# Tuning a nanobody against a DUF86 protein

The target is a DUF86 domain-containing protein from Stappiaceae: MREPRHRLEDIQRAILDLRTFVADLDQAAFLKTPHEDRKTFRAVTACLQEIGEAVKALPPEVTTRHTDIPWRLIAGMRDHIAHEYFRVDADIIWATIESGELEALLEAVNEELK

The starting nanobody, numbered sequentially along its chain: EVQLVESGGGLVQPGGSLRLSCAASGFKIKHYLISWVRQAPGKGLEWIGRITHSGSTYYNPSLKSLVTISRDNSKNTLYLQMNSLRAEDTATYYCARGGLLVRRVDDDGIDALAYWGQGTTVTVSS

A model of the two together, with the target as the first chain:
């Protein structure tokens, strides 16, 4: 079936969109977005929620091929953001962006989509 | 398999210095956020600092003057340099990988750390 491929494409698109949204920002600029650019802040958090949701839907045959990806924590991003919507701190979001974990996820997704 | 192994712990006199190592395998440290955390006997976990994939370092403000985080990407190894050690710095020291929605701390970012070493023990004796 094409269900896992659809989820993988959703993850890919969300990561690439997130990169686009922050491409010209450094940390200082991003930390201002909750007040000075709420569109960007909300777009970034929506991408993270989408990534978490799509990862949560991936079947074990996909996730077990990539043991270097912290699938459980990525899937949990959706719930963390949903439960703390008004209290999500911009520096926590920025640390997630700078963690390297989303880049590793993108590499695994691209490999699966070949 | 992702693994982290700390070393370099031991007995040191107050005022002394020590460098801890964290050898990583199964991934390249240059691509990831890695943290140092410690746990004193009978106490909770305390975040010391982190290095991001870009090489930027961040420190617990209460420890900033005492510690330096560095890495050697060619050896896939992270280091914690500690200076002017005191008896209260007696603890087990861990390195850990993770950074997905790292909560702002009073030590809460520790919950986001996905992969932990077994720790190395430092004892500062007066």
């Amino acid at each position: 079936m094409r269900e896992p491929r659809h989820r993988l494409e959703d993850i890919q698109r969300a990561i690439l969109d997130l990169r686009t949204f922050v491409a010209d920002l450094d940390q200082a600029a991003f930390l201002k977005t909750p007040h000075e650019d709420r569109k960007t802040f909300r777009a970034v958090t929506a991408c993270l929620q989408e990534i978490g949701e799509a990862v949560k839907a991936l079947p074990p045959e996909v996730t077990t091929r990539h043991t270097d990806i912290p699938w459980r924590l990525i899937a949990g991003m959706r719930d963390h953001i949903a439960h703390e919507y008004f209290r999500v701190d911009a520096d926590i979001i920025w640390a997630t962006i700078e963690s390297g974990e989303l880049e590793a996820l993108l590499e695994a997704v691209n490999e699966e989509l070949k | 398999e992702v693994q982290l192994v700390e070393s370099g712990g031991g007995l040191v006199q107050p005022g002394g210095s020590l460098r801890l190592s964290c050898a990583a395998s199964g991934f390249k440290i240059k691509h990831y956020l890695i943290s140092w955390v410690r746990q004193a006997p009978g106490k909770g976990l305390e975040w010391i600092g982190r290095i991001t994939h870009s090489g930027s370092t961040y420190y617990n403000p209460s420890l900033k003057s005492l510690v330096t985080i560095s890495r050697d990407n060619s050896k896939n190894t992270l280091y914690l340099q500690m200076n002017s050690l005191r008896a209260e710095d007696t603890a087990t020291y861990y390195c850990a990988r993770g950074g997905l929605l790292v909560r702002r701390v009073d030590d809460d970012g520790i919950d986001a750390l996905a992969y932990w070493g077994q720790g190395t023990t430092v004892t500062v004796s007066s």

Every structure and binding effect here is computed by a predictive model rather than measured.

## The loops around target Ser99 and Glu101

What does Leu33Asn + Leu100Trp do to the nanobody?

Predicted affinity decreases. In the parent sequence, CDR1's Leu33 rests against target Ser99, while CDR3's Leu100 meets target Pro70, Leu73, Ile74 and Glu101. Tryptophan may be too bulky for that largely hydrophobic patch, but the variant cannot be placed reliably.

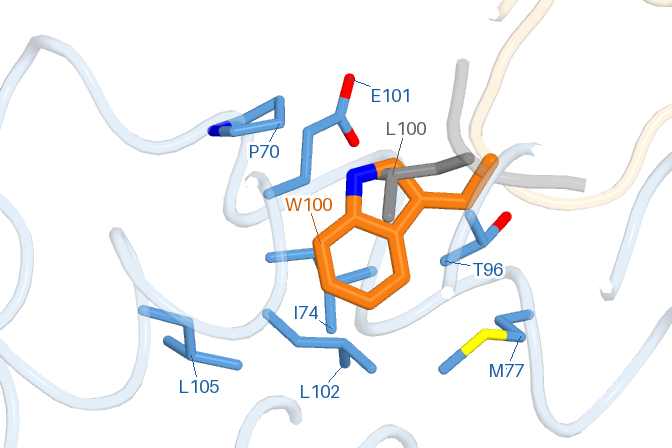
Leu100Trp, with the old side chain gray, the new one orange, and target residues including Pro70 and Ile74 blue. The close-ups each come from a single predicted structure, whose polar contacts are dashed; the text counts only contacts that most of the models share.

How does Gly98His + Gly99Tyr + Tyr115Gln fare?

It underperforms in silico, with no dependable pose. All three original CDR3 residues only graze the target, so replacing the glycines with rings may crowd the interface or distort the loop.

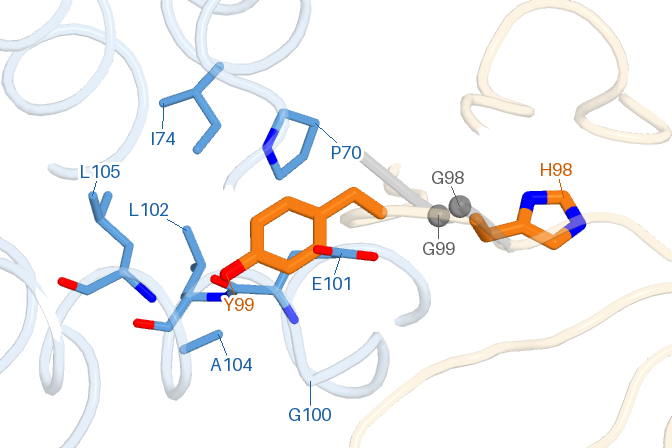
Gly98His and Gly99Tyr overlaid on the parent pose, near target Pro70 and Glu101.

What about Leu33Met + Thr52Leu + Gly98Tyr?

The combination is predicted to be damaging. Binder Leu33 shares a backbone hydrogen bond with target Ser99, and bulkier residues could obstruct that close approach, though their contacts remain unresolved.

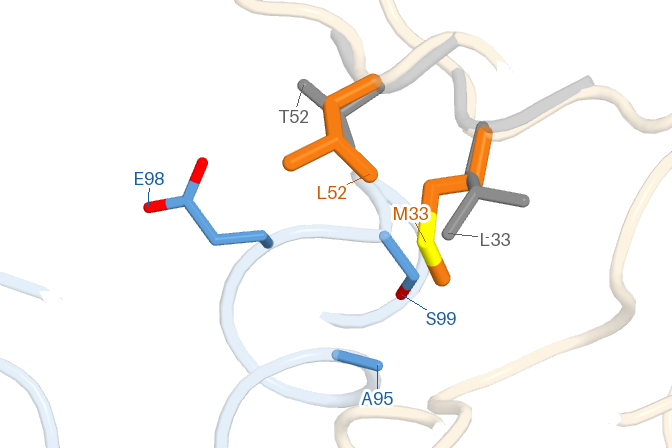
Leu33Met and Thr52Leu on the parent pose, beside target Glu98 and Ser99.

What happens with two phenylalanines, Ser54Phe + Leu100Phe?

Predicted affinity decreases, and no clear binding mode emerges. CDR2's Ser54 only brushes target Glu98, an unpromising partner for a greasy ring. The patch around binder Leu100 may also require a particular shape as well as hydrophobicity.

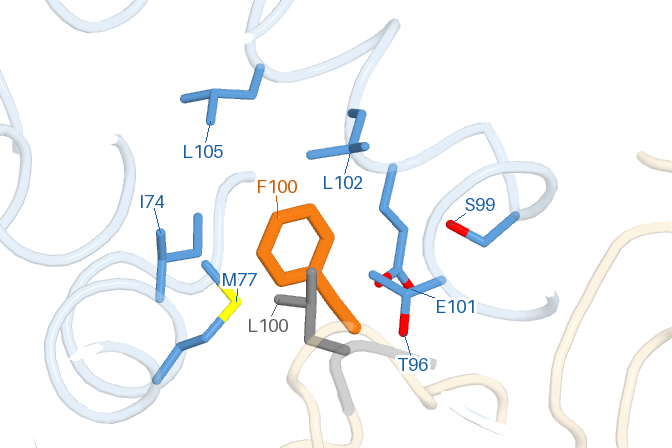
Leu100Phe among target Ile74, Met77 and Leu102.

How does Arg97Leu + Leu100Val compare?

It underperforms in silico and has no trustworthy placement. CDR3's Arg97 forms a salt bridge with target Glu101 and a hydrogen bond to the target's Asp68 backbone. A leucine side chain can make neither, while valine shortens the reach of position 100.

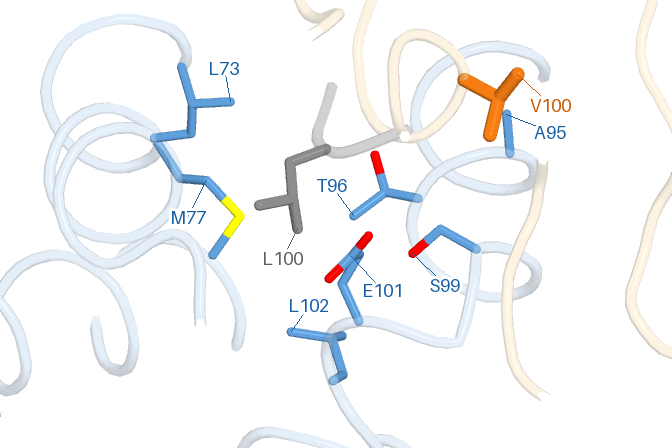
Leu100Val superimposed on the parent pose, near target Leu73 and Thr96.

## CDR2 and its neighboring loops

What follows from Thr52Asn + Tyr58Phe + Leu100Glu?

These mutations are predicted to be damaging. Phenylalanine lacks the hydroxyl with which binder Tyr58 hydrogen-bonds to target Gln27, and Glu100 would bring negative charge toward the target's hydrophobic patch and Glu101. Either could matter, but the new geometry is uncertain.

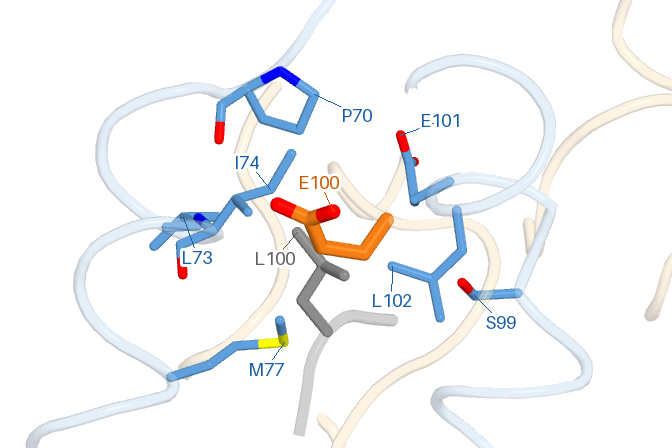
Leu100Glu on the parent pose, near target Leu73, Ile74 and Glu101.

What if side chains shrink, as in Tyr58Ser + Leu101Gly + Val102Gly?

Predicted affinity decreases, without a convincing pose. Binder Leu101 nestles against target Met77, His80, Ile81 and Ile92, packing that glycine cannot supply. Serine at position 58 is also probably too short to reach target Gln27.

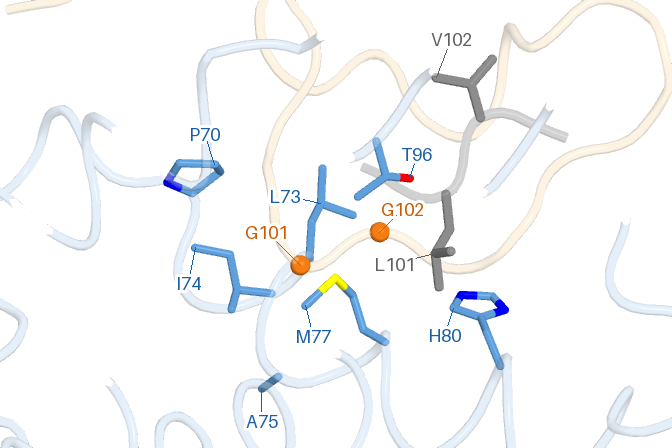
Leu101Gly and Val102Gly overlaid on the parent pose, near target Met77 and His80.

How does Leu33Phe + Arg103Lys perform?

The pair underperforms in silico. CDR3's Arg103 has only glancing contact with target Ile92, and lysine keeps its charge. A ring crowding target Ser99 is a plausible cause, though there is no reliable complex to confirm it.

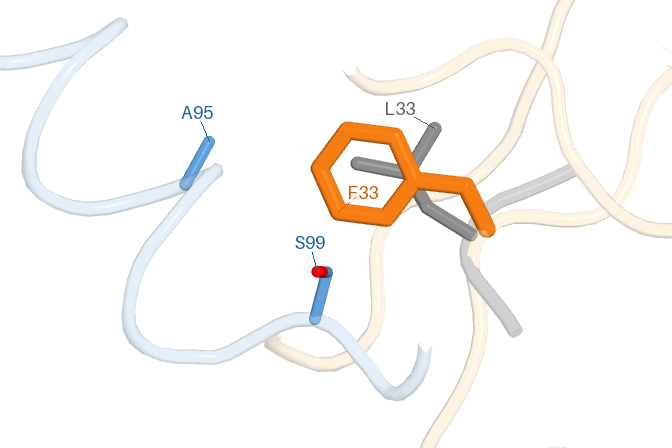
Leu33Phe beside target Ala95 and Ser99.

What comes of changing only CDR2, with Ser54Gly + Tyr58Trp?

This round is predicted to be damaging, and the nanobody's position becomes uncertain. Tryptophan may not reproduce the tyrosine's hydrogen bond to target Gln27, and glycine may loosen the loop.

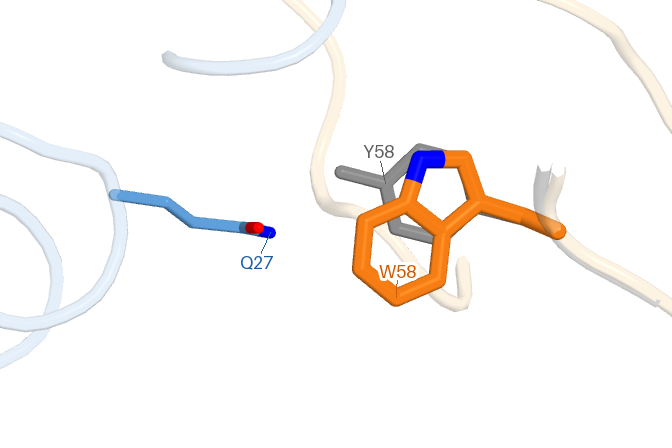
Tyr58Trp on the parent pose, beside target Gln27.

## The stretch from target Glu98 to Ala104

What is the effect of Tyr32Ser + Arg97Tyr?

Predicted affinity decreases. CDR1's Tyr32 lies across target Gly100, Glu101 and Ala104, a surface serine is too small to cover. Tyrosine at binder position 97 cannot keep the salt bridge to target Glu101, and no replacement contacts can be assigned.

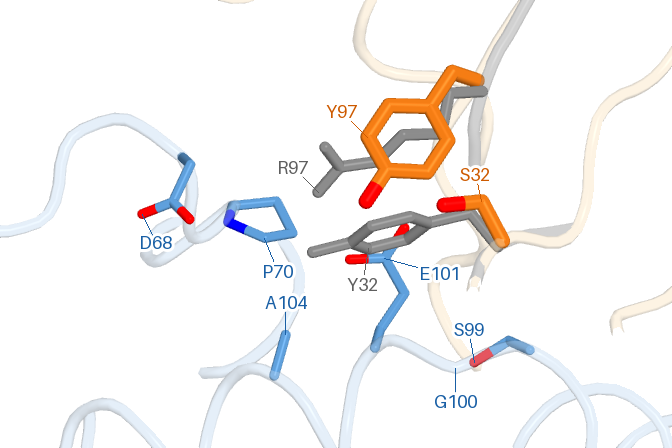
Tyr32Ser and Arg97Tyr on the parent pose, near target Asp68, Glu101 and Ala104.

And Leu33Gly + Gly99Ala?

It underperforms in silico, with no settled pose, so the starting design remains the parent sequence. Losing leucine's packing against target Ser99 could be responsible, as could an extra methyl group in CDR3.

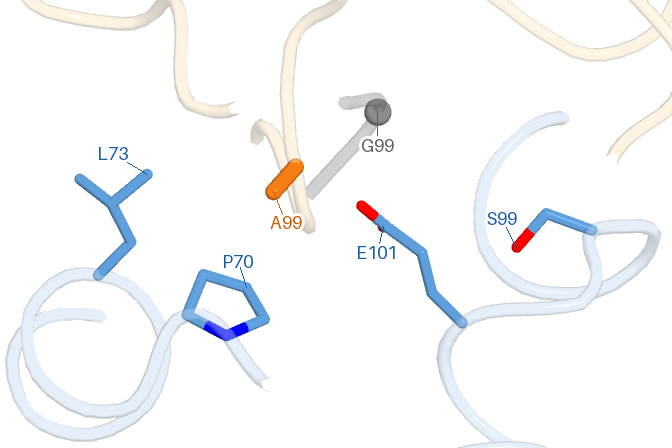
Gly99Ala near target Leu73, Ser99 and Glu101.

Where does Thr52Lys + Leu101Gly + Val102Gly lead?

Predicted affinity increases greatly, and this becomes the parent sequence. Where threonine hardly reaches target Glu98, Lys52 forms a salt bridge. Binder Gly101 gives up the leucine's packing and only skims target Thr96, while Gly102 stays peripheral.

The pose also shifts. CDR1's Lys28 and Lys30 gain salt bridges to target Glu107, and its His31 settles against target Glu103. Binder Val2 leaves target Asp68, and binder His53 loses its hold on target Glu98.

The same glycines underperform in silico alongside Tyr58Ser, so context matters. Perhaps a more flexible CDR3 and the new lysine together let the nanobody match the target's acidic surface.

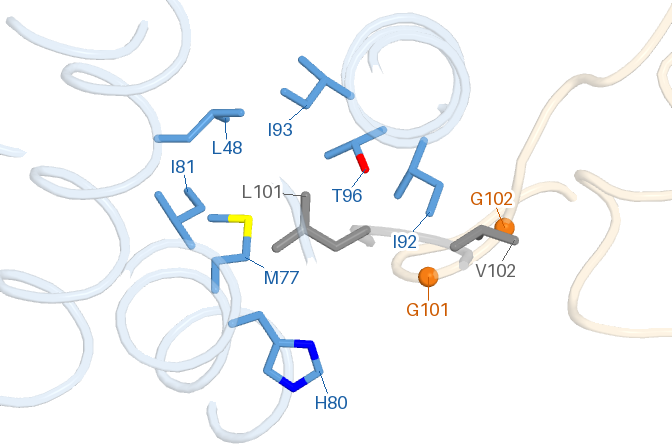
Leu101Gly and Val102Gly near target His80, Ile92 and Thr96.

What does Tyr32Arg + Leu100Asn + Arg103Tyr bring?

It is predicted to be severely damaging, leaving no credible pose. In the new parent sequence, Arg103 forms salt bridges with target Asp89 and Asp91, which tyrosine cannot maintain. The binder also loses its Tyr32 ring and swaps Leu100 for a polar residue poorly suited to target Leu73 and Ile74.

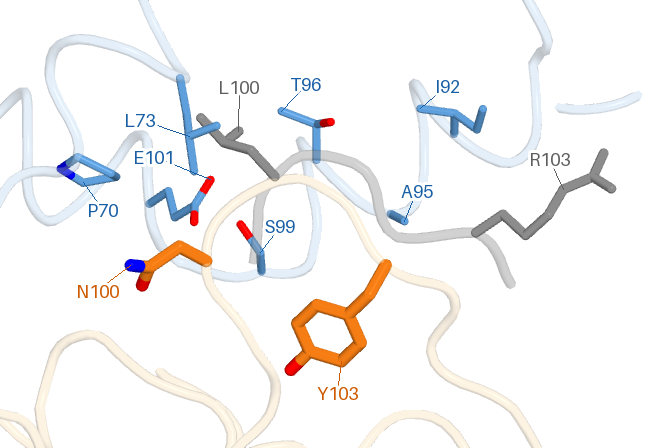
Leu100Asn and Arg103Tyr near target Leu73, Ile92 and Thr96.

## CDR3, CDR1 and the flanks of the site

How does the interface respond to Gly99Glu + Arg103Ser?

Predicted affinity decreases sharply. Serine forfeits the arginine's salt bridges, and binder Glu99 would sit near target Glu101. Charge mismatch is a reasonable inference, although the variant's contacts are undetermined.

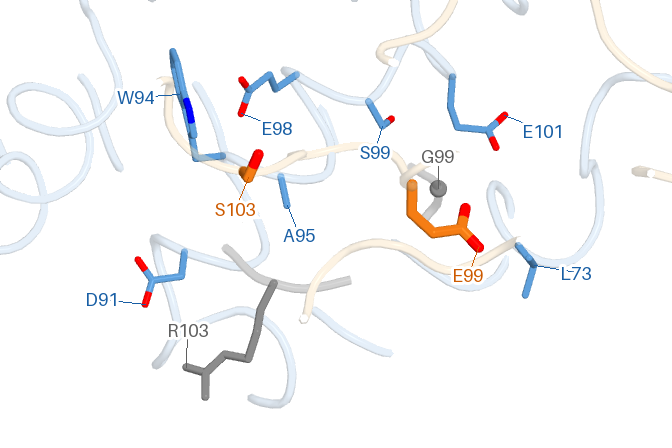
Gly99Glu and Arg103Ser on the parent pose, near target Asp91 and Glu101.

What about Lys28Ser + Tyr32Phe + Leu33Ile, all in CDR1?

They underperform in silico by a wide margin and yield no firm placement. Serine cannot form the salt bridge to target Glu107, and phenylalanine lacks the hydroxyl for bonding to target Glu101. Isoleucine, branching close to the backbone, might also disturb the hydrogen bond with target Ser99.

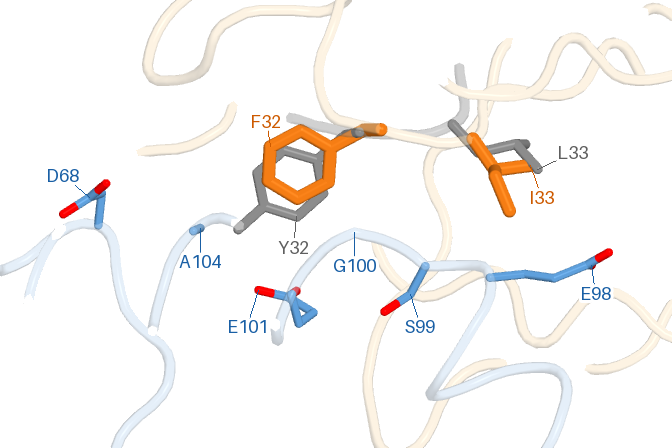
Tyr32Phe and Leu33Ile beside target Ser99, Glu101 and Ala104.

What results from Gly98Ala + Asp107Glu in CDR3?

The pair is predicted to be advantageous and is carried forward. Binder Ala98 presses against target Ser99, which glycine only grazes. A methyl group may fill a space too small for the histidine and tyrosine tried in the earlier parent sequence. Binder Glu107 makes no lasting contact, whereas the aspartate brushes target Gln27, but binder Arg104 gains a backbone hydrogen bond to that glutamine. Either mutation could contribute.

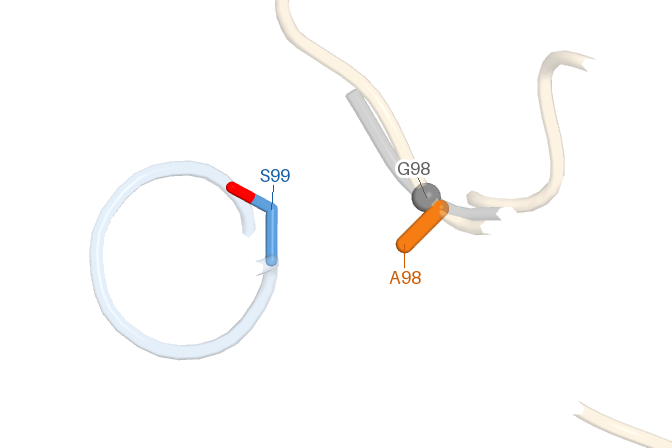
Gly98Ala beside target Ser99.

## The whole interface

The best design, which far outperforms the start in silico, carries Thr52Lys + Gly98Ala + Leu101Gly + Val102Gly + Asp107Glu: EVQLVESGGGLVQPGGSLRLSCAASGFKIKHYLISWVRQAPGKGLEWIGRIKHSGSTYYNPSLKSLVTISRDNSKNTLYLQMNSLRAEDTATYYCARAGLGGRRVDEDGIDALAYWGQGTTVTVSS

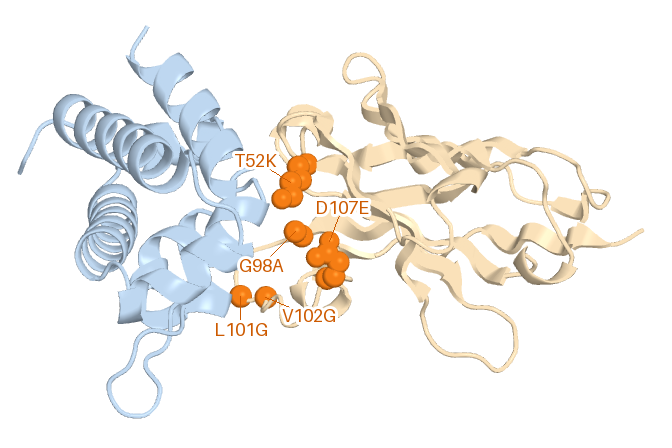
The final complex, with the target pale blue, the binder pale orange and the changed side chains as orange spheres.

What does this target want from a binder?

The predictions, moderately confident for this interface, favor positive side chains facing its acidic ones. Binder Lys28 and Lys30 pair with target Glu107, Arg97 with target Glu101, Arg103 with target Asp89 and Asp91, and Arg104 with target Glu98. The salt bridge from binder Lys52 does not persist in the final model.

They also favor binder Tyr32 for packing and hydrogen bonding, Leu33 against target Ser99, and Leu100 on target Leu73 and Ile74. Small residues suit binder positions 98 and 99 and, in the appropriate context, 101 and 102.

The predictions argue against rings or polar residues at binder position 100, bulk at 98 and 99, replacing Tyr32, Leu33 or Tyr58, and removing the paired positive charges. Because every round combines mutations, each of these preferences remains an inference.